# Side-chain chemistry of a minibinder against a cold-shock protein

The binding site on this cold-shock protein, from a Betaproteobacteria bacterium, poses a mixed chemical problem. Its strands expose aromatic rings, with charged and polar side chains close by. A binder has to cover the rings without stripping water from polar groups and leaving them unpaired. All structures and outcomes here are computed, and none of the binders has been made or assayed.

Target sequence: MPTGIVRSFNVKHGYGFIRPDDGSKDLFVHSGTVKRAGLKPLCENQRLSYDVRSELDGRRSAVDLKAV

Starting minibinder, 86 residues: SEKEMKKKIEKLAKKVVKLVAKGKEDKAKKEIRKFVKKYAKTKKEKLRLKGRILMSAISVMFREGYSDRIVELAPKVDAVIFPDNN

Folding the sequences together gives this model.
Amino acid sequence: MPTGIVRSFNVKHGYGFIRPDDGSKDLFVHSGTVKRAGLKPLCENQRLSYDVRSELDGRRSAVDLKAV
Amino acid sequence: SEKEMKKKIEKLAKKVVKLVAKGKEDKAKKEIRKFVKKYAKTKKEKLRLKGRILMSAISVMFREGYSDRIVELAPKVDAVIFPDNN
Repeated sequence: MPTGIVRSFNVKHGYGFIRPDDGSKDLFVHSGTVKRAGLKPLCENQRLSYDVRSELDGRRSAVDLKAV
Repeated sequence: SEKEMKKKIEKLAKKVVKLVAKGKEDKAKKEIRKFVKKYAKTKKEKLRLKGRILMSAISVMFREGYSDRIVELAPKVDAVIFPDNN
């Protein structure tokens, strides 16, 4: 079960980054994914669980977010 | 075509990320302004195109070895694309 901490979240433009607890590279997160999870806009240092999805455009994304 | 525009956006995004990573934000702003003025007419079209440039730039940062600086660089790239945002 991947977990990590929000490094940043830009509410206006709808993107952010999560640092995985396992020390792997930061993940991209889109505001649409946050909304689909039923979560409020993310805050710096917020802890989440998620799945990792590799996007065709090179991003690694956090999806299916859950508060922990 | 849309496929050709996507390639133009990616080319611009690569240039912008490189410039911002080198601290040349003013030059990056000029490149973006020229591109947006050339390919978008209405305010809504300009905002949509700027959003596409931003997403392409984030993808560039993941692909082109900037991932260890992405938290530092993403806000700077955002600011050169949307310089009038507060």

The binder meets the target mainly through helices 3 and 4. Its L54, M55, I58, F62, I70 and A74 lie over the aromatic patch formed by target Y15, F17 and F28. Binder S59 and R63 hydrogen-bond to target D57, and binder D78 to target N10, H13 and Y15. Each variant is built on and compared with the current lead, which at first is this starting design.

## V71→H and N85→D

With V71→H and N85→D, the variant ranks about level with the current lead, and neither edit is kept. On helix 4, histidine touches target R7 as valine does. In the binder's C-terminal loop, aspartate turns a hydrogen bond with target K12 into a salt bridge and adds a hydrogen bond to target H13. These bonds may be worth little, or H71 may offset them.

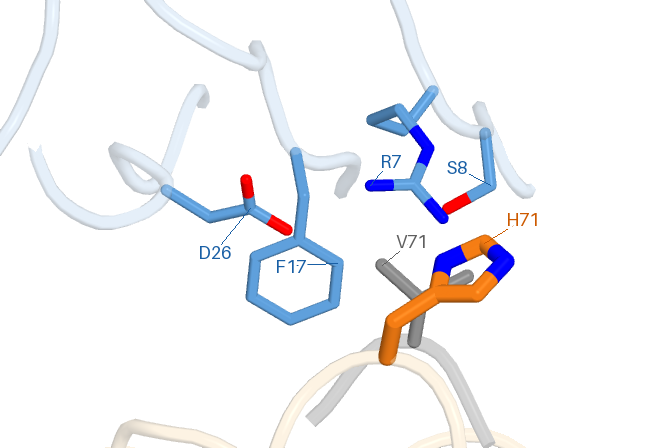
V71→H near target R7 and F17, with the old side chain in gray, the new one in orange and target residues in blue. These views use one predicted model apiece and draw its polar contacts as dashes; the description keeps to bonds found in a majority of the models.

## I70→V and A74→Q

Combining I70→V and A74→Q gives a large predicted loss. Both original residues sit on helix 4 against target F17, and the variant cannot be placed reliably on the target. Valine may cover less of the ring, while glutamine may crowd a space that suits a methyl group.

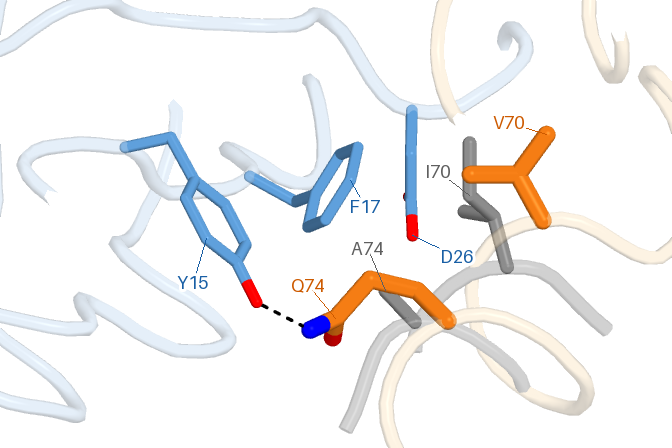
I70→V and A74→Q beside target Y15, F17 and D26.

## L54→K and I70→S

The variant carrying L54→K and I70→S ranks far worse. In the current lead, L54 on helix 3 rests against target H13 and Y15, and I70 against target F17. No dependable binding arrangement emerges after the edits. Each replaces a hydrophobic neighbor of a ring with a charged or polar one, so either could be responsible.

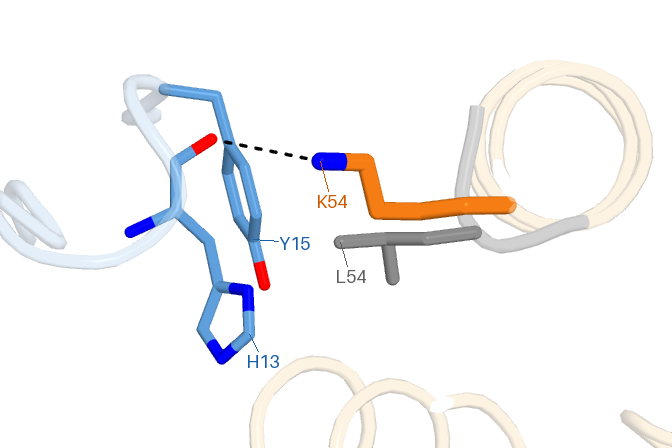
L54→K next to target H13 and Y15.

## D78→Y

On its own, D78→Y is predicted to be very harmful. The helix 4 aspartate hydrogen-bonds to target N10, H13 and Y15, whereas the tyrosine variant has no trustworthy modelled complex. A bulky, neutral phenol probably cannot replace a compact carboxylate among these donors, even with aromatic neighbors available.

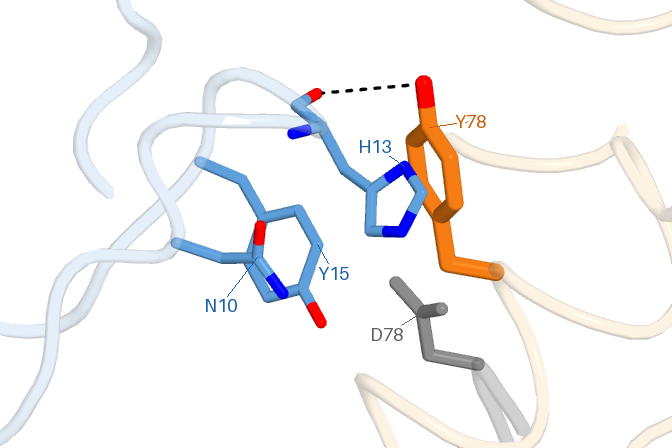
D78→Y among target N10, H13 and Y15.

## F62→H

A large predicted loss follows F62→H. The phenylalanine projects from helix 3 onto target F17, F28 and R59, and with histidine the binder's placement becomes uncertain. Histidine keeps a flat ring but is smaller and more polar, which suggests that aromatic character alone is not enough here.

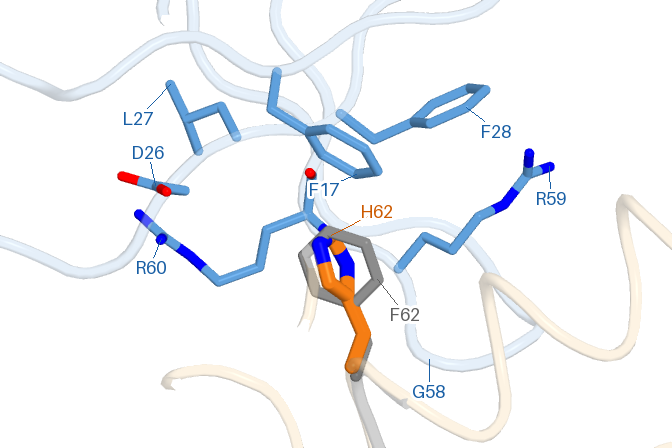
F62→H with surrounding target residues, including F17, F28 and R59.

## K3→E and I58→M

Together, K3→E and I58→M rank far worse. Position 3 on helix 1 has no lasting contact with the target in either form. I58 on helix 3 spans target Y15, F17 and F28, while methionine loses F17. The branched isoleucine may fit across the rings better than a flexible chain does, although the charge reversal at position 3 could also contribute.

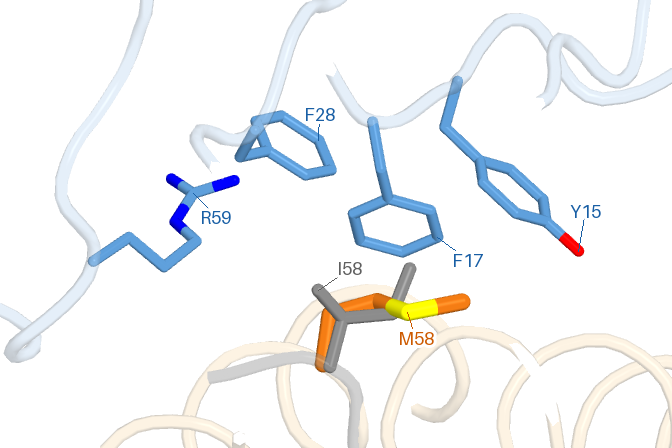
I58→M facing target Y15, F17 and F28.

## F62→L and I70→M

Pairing F62→L with I70→M is predicted to do substantial harm. Both original side chains touch target F17, and F62 also meets target F28 and R59. The variant's complex is too uncertain to assign contacts. Because both replacements are hydrophobic, the result suggests that shape matters at one or both positions.

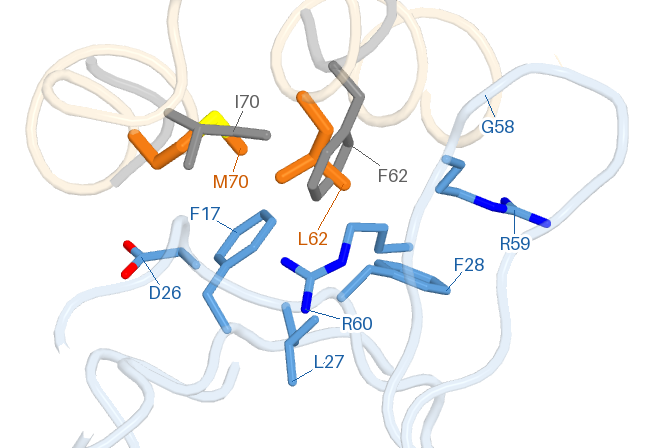
F62→L and I70→M around target F17, F28 and R59.

## V71→I and P75→A

V71→I with P75→A yields a predicted gain, and this variant becomes the current lead. Larger by one carbon, I71 keeps the contact with target R7 and reaches target F17. P75 only grazes target Y15, and alanine makes no persistent contact, but removing a proline may steady helix 4. Elsewhere, binder F62 now also meets target G58 and R60, and binder S67 meets target K25. The gain could reflect fuller packing, a more regular helix or both.

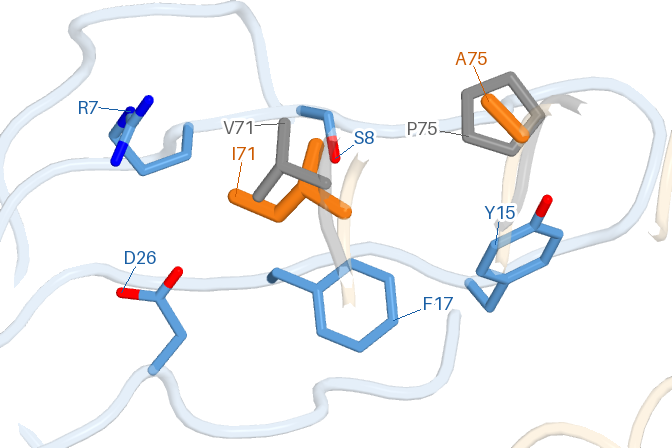
V71→I and P75→A near target R7, Y15 and F17.

## L54→K and N85→S

Introducing L54→K and N85→S produces a large predicted loss. K54 stays against target Y15 and hydrogen-bonds to the backbone of target H13, while S85 lets go of target K12. Neighboring contacts also change: binder M55 leaves target Y15, binder I58 leaves target F17, and both meet target R59. This disturbance over the aromatic patch may outweigh the new bond.

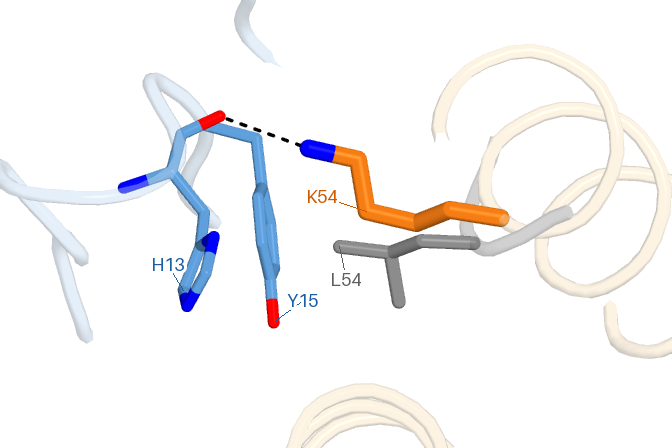
L54→K alongside target H13 and Y15.

## S67→E

The single edit S67→E ranks better and joins the current lead. Serine, in the loop between helices 3 and 4, simply touches target K25. Glutamate preserves that contact and adds a salt bridge to the lysine, making charge pairing the likely source of the gain.

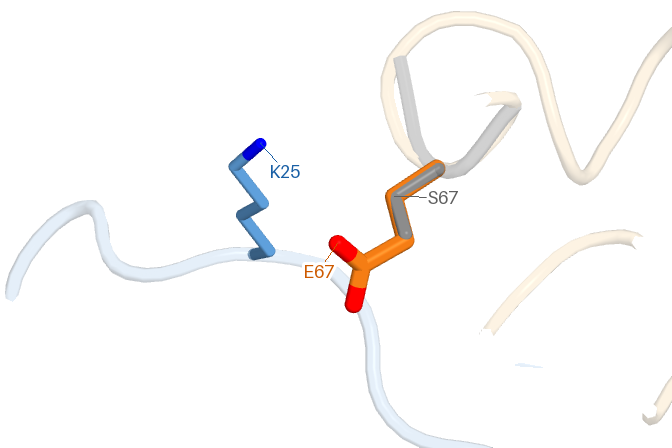
S67→E opposite target K25.

## Y39→N

Y39→N is predicted to be harmless but brings no clear gain, so it is not carried forward. Neither side chain at this helix 2 position engages the target consistently, which may explain why so different a residue is tolerated.

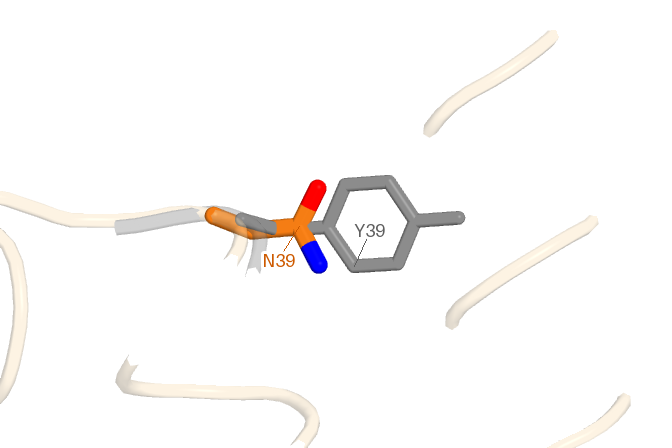
Y39→N, with no target residue near enough to be drawn.

## D68→V and D78→R

With D68→V and D78→R, the design ranks far worse. Valine removes the salt bridge between binder loop residue D68 and target K25. R78 still hydrogen-bonds to target Y15, but no longer to target N10 or H13. Both edits take an acid away from a site rich in basic residues, and both may share in the loss.

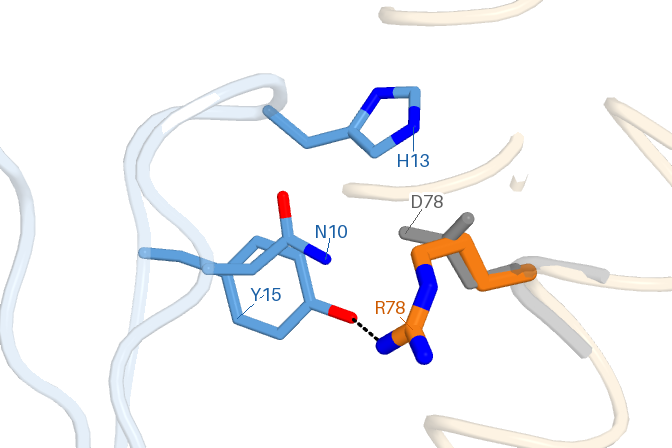
D78→R beside target N10, H13 and Y15.

## I58→A and F82→L

The predicted loss from I58→A and F82→L is large. In the current lead, I58 covers target Y15, F17 and F28, and loop residue F82 leans on target H13. The variant has no reliable bound geometry. Alanine plausibly leaves a hollow over the aromatic patch, though its effect cannot be separated from that of L82.

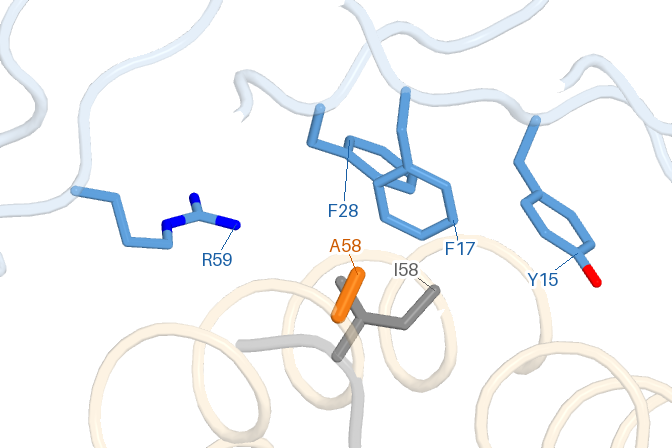
I58→A over target Y15, F17 and F28.

## R48→D and N85→E

R48→D and N85→E are jointly predicted to be helpful, and both enter the current lead. E85 replaces the asparagine's hydrogen bond to target K12 with a salt bridge, and also hydrogen-bonds to target H13. Position 48 on helix 3 makes no regular target contact before or after.

The earlier D85 variant forms the same kinds of bonds without a gain, so these contacts alone do not explain the result. Glutamate's longer reach may help, or the difference may lie in the accompanying edits, V71→H there and R48→D here.

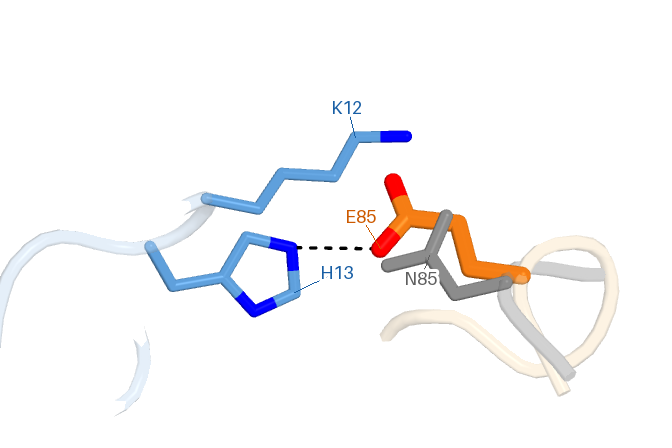
N85→E next to target K12 and H13.

## R63→A

R63→A ranks worse than the current lead. The helix 3 arginine lies along target D57 and G58 and hydrogen-bonds to the D57 backbone. Alanine keeps none of these contacts, presumably because its side chain has neither the reach nor a donor group.

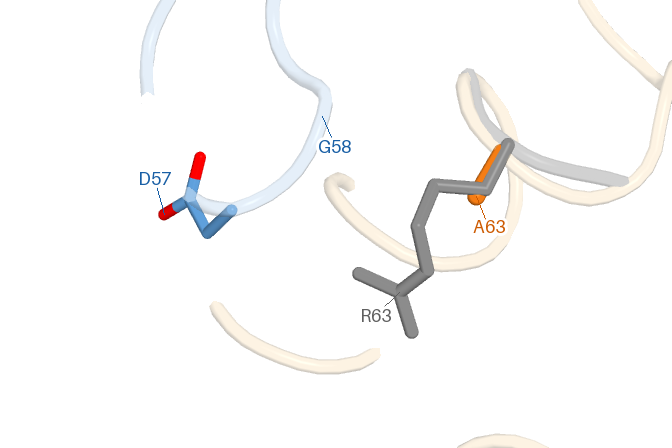
R63→A near target D57 and G58.

## F82→L and E85→N

Making F82→L and E85→N together brings a predicted loss. Leucine still touches target H13, as phenylalanine does, but asparagine gives up the salt bridge to target K12 and the hydrogen bond to target H13. The contacts point toward position 85, without excluding a cost from losing the ring at 82.

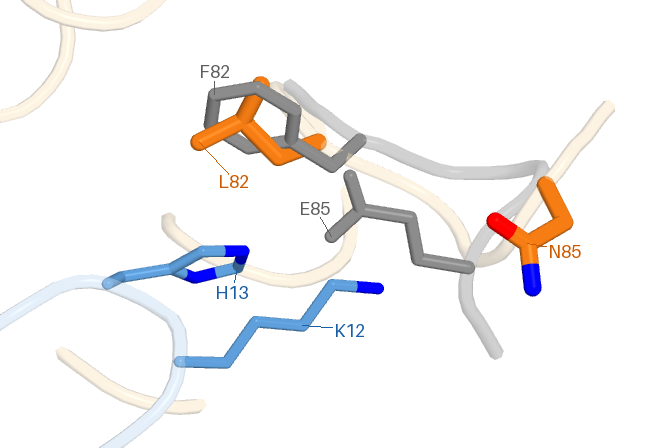
F82→L and E85→N by target K12 and H13, with the old binder superimposed on the new pose.

## R63→S

The edit R63→S is predicted to be harmful. Serine loses the arginine's contacts with target D57 and G58, and binder F62 parts from target R60. As alanine also ranks worse, a short side chain seems insufficient here, even one able to hydrogen-bond.

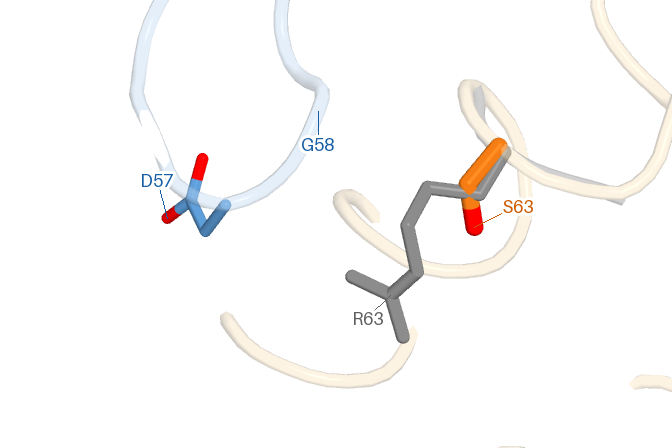
R63→S facing target D57 and G58.

## L54→F

The L54→F variant ranks worse. Phenylalanine retains the leucine's contact with target Y15 but loses target H13. Binder M55 and I58 both leave target Y15 and meet target R59, and I58 also loses target F17. A similar rearrangement accompanies L54→K with N85→S, suggesting that leucine's shape helps seat helix 3 on the rings.

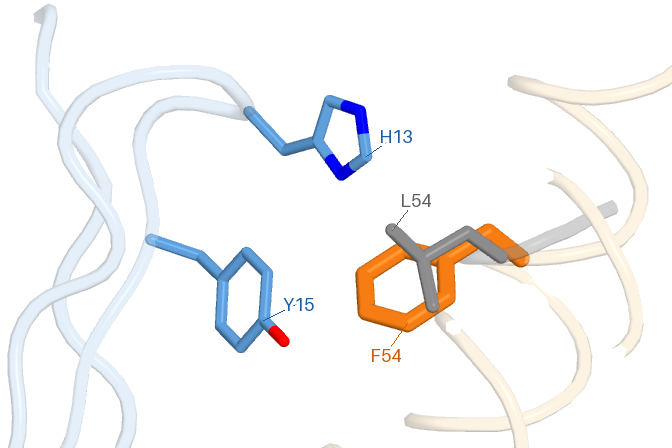
L54→F against target H13 and Y15.

## F62→L

Made alone, F62→L causes a large predicted loss. Leucine keeps target F28 and R59 but no longer reaches target F17, G58 or R60. Packing also lapses between binder S59 and target D57, and between binder I71 and target F17. Taken with the histidine result, this suggests that the position needs a ring that is both broad and nonpolar.

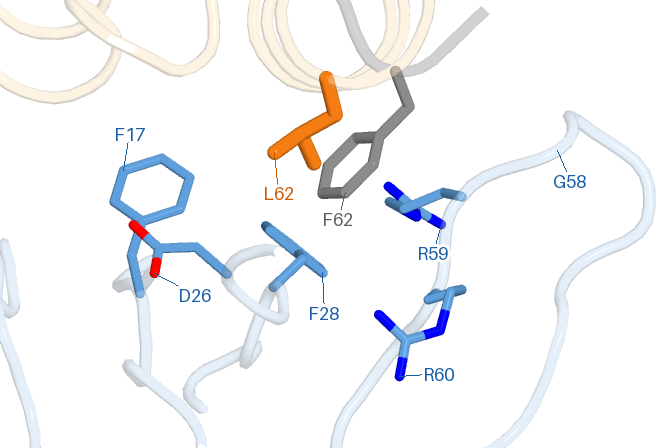
F62→L amid target F17, F28, G58, R59 and R60.

## The resulting design

The best design overall carries R48→D, S67→E, V71→I, P75→A and N85→E. It ranks far better than the starting design, and its interface is predicted with confidence.

Final sequence: SEKEMKKKIEKLAKKVVKLVAKGKEDKAKKEIRKFVKKYAKTKKEKLDLKGRILMSAISVMFREGYEDRIIELAAKVDAVIFPDEN

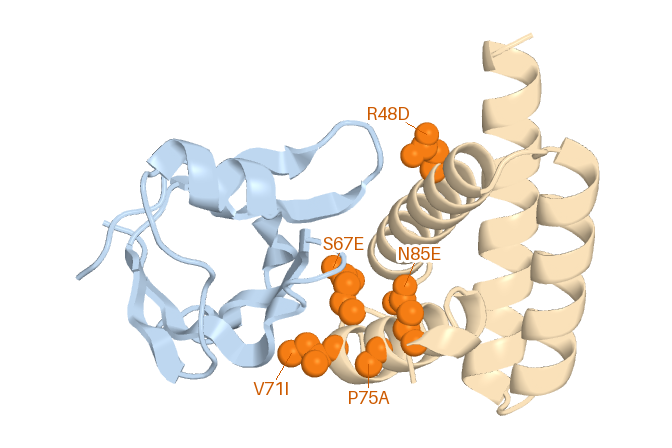
The whole final complex, with the target in pale blue, the binder in pale orange and side chains that differ from the start as orange spheres.

## What this target wants from a binder

The predictions favor a closely fitted hydrophobic surface over target Y15, F17 and F28. Single edits support phenylalanine at binder position 62 and leucine at 54. Paired edits point less directly to isoleucine at 58, 70 and 71, and to alanine at 74 and 75.

Around this core, the predictions favor polar side chains matched to their partners in reach and chemistry. Binder D78 supplies a compact acceptor for target N10, H13 and Y15, and binder R63 a long donor for the backbone of target D57. Acidic binder loops complement the target's lysines, with E67 and D68 pairing with target K25 and E85 with target K12. Among these loop acids, only E67 has its predicted benefit isolated by a single edit.

The changes to avoid, on these predictions, are shrinking the core side chains or making them polar, shortening R63, and replacing D78 with a bulky neutral or basic residue. Even an exchange of one hydrophobic residue for another can be costly when it disturbs how neighboring side chains cover the target's rings.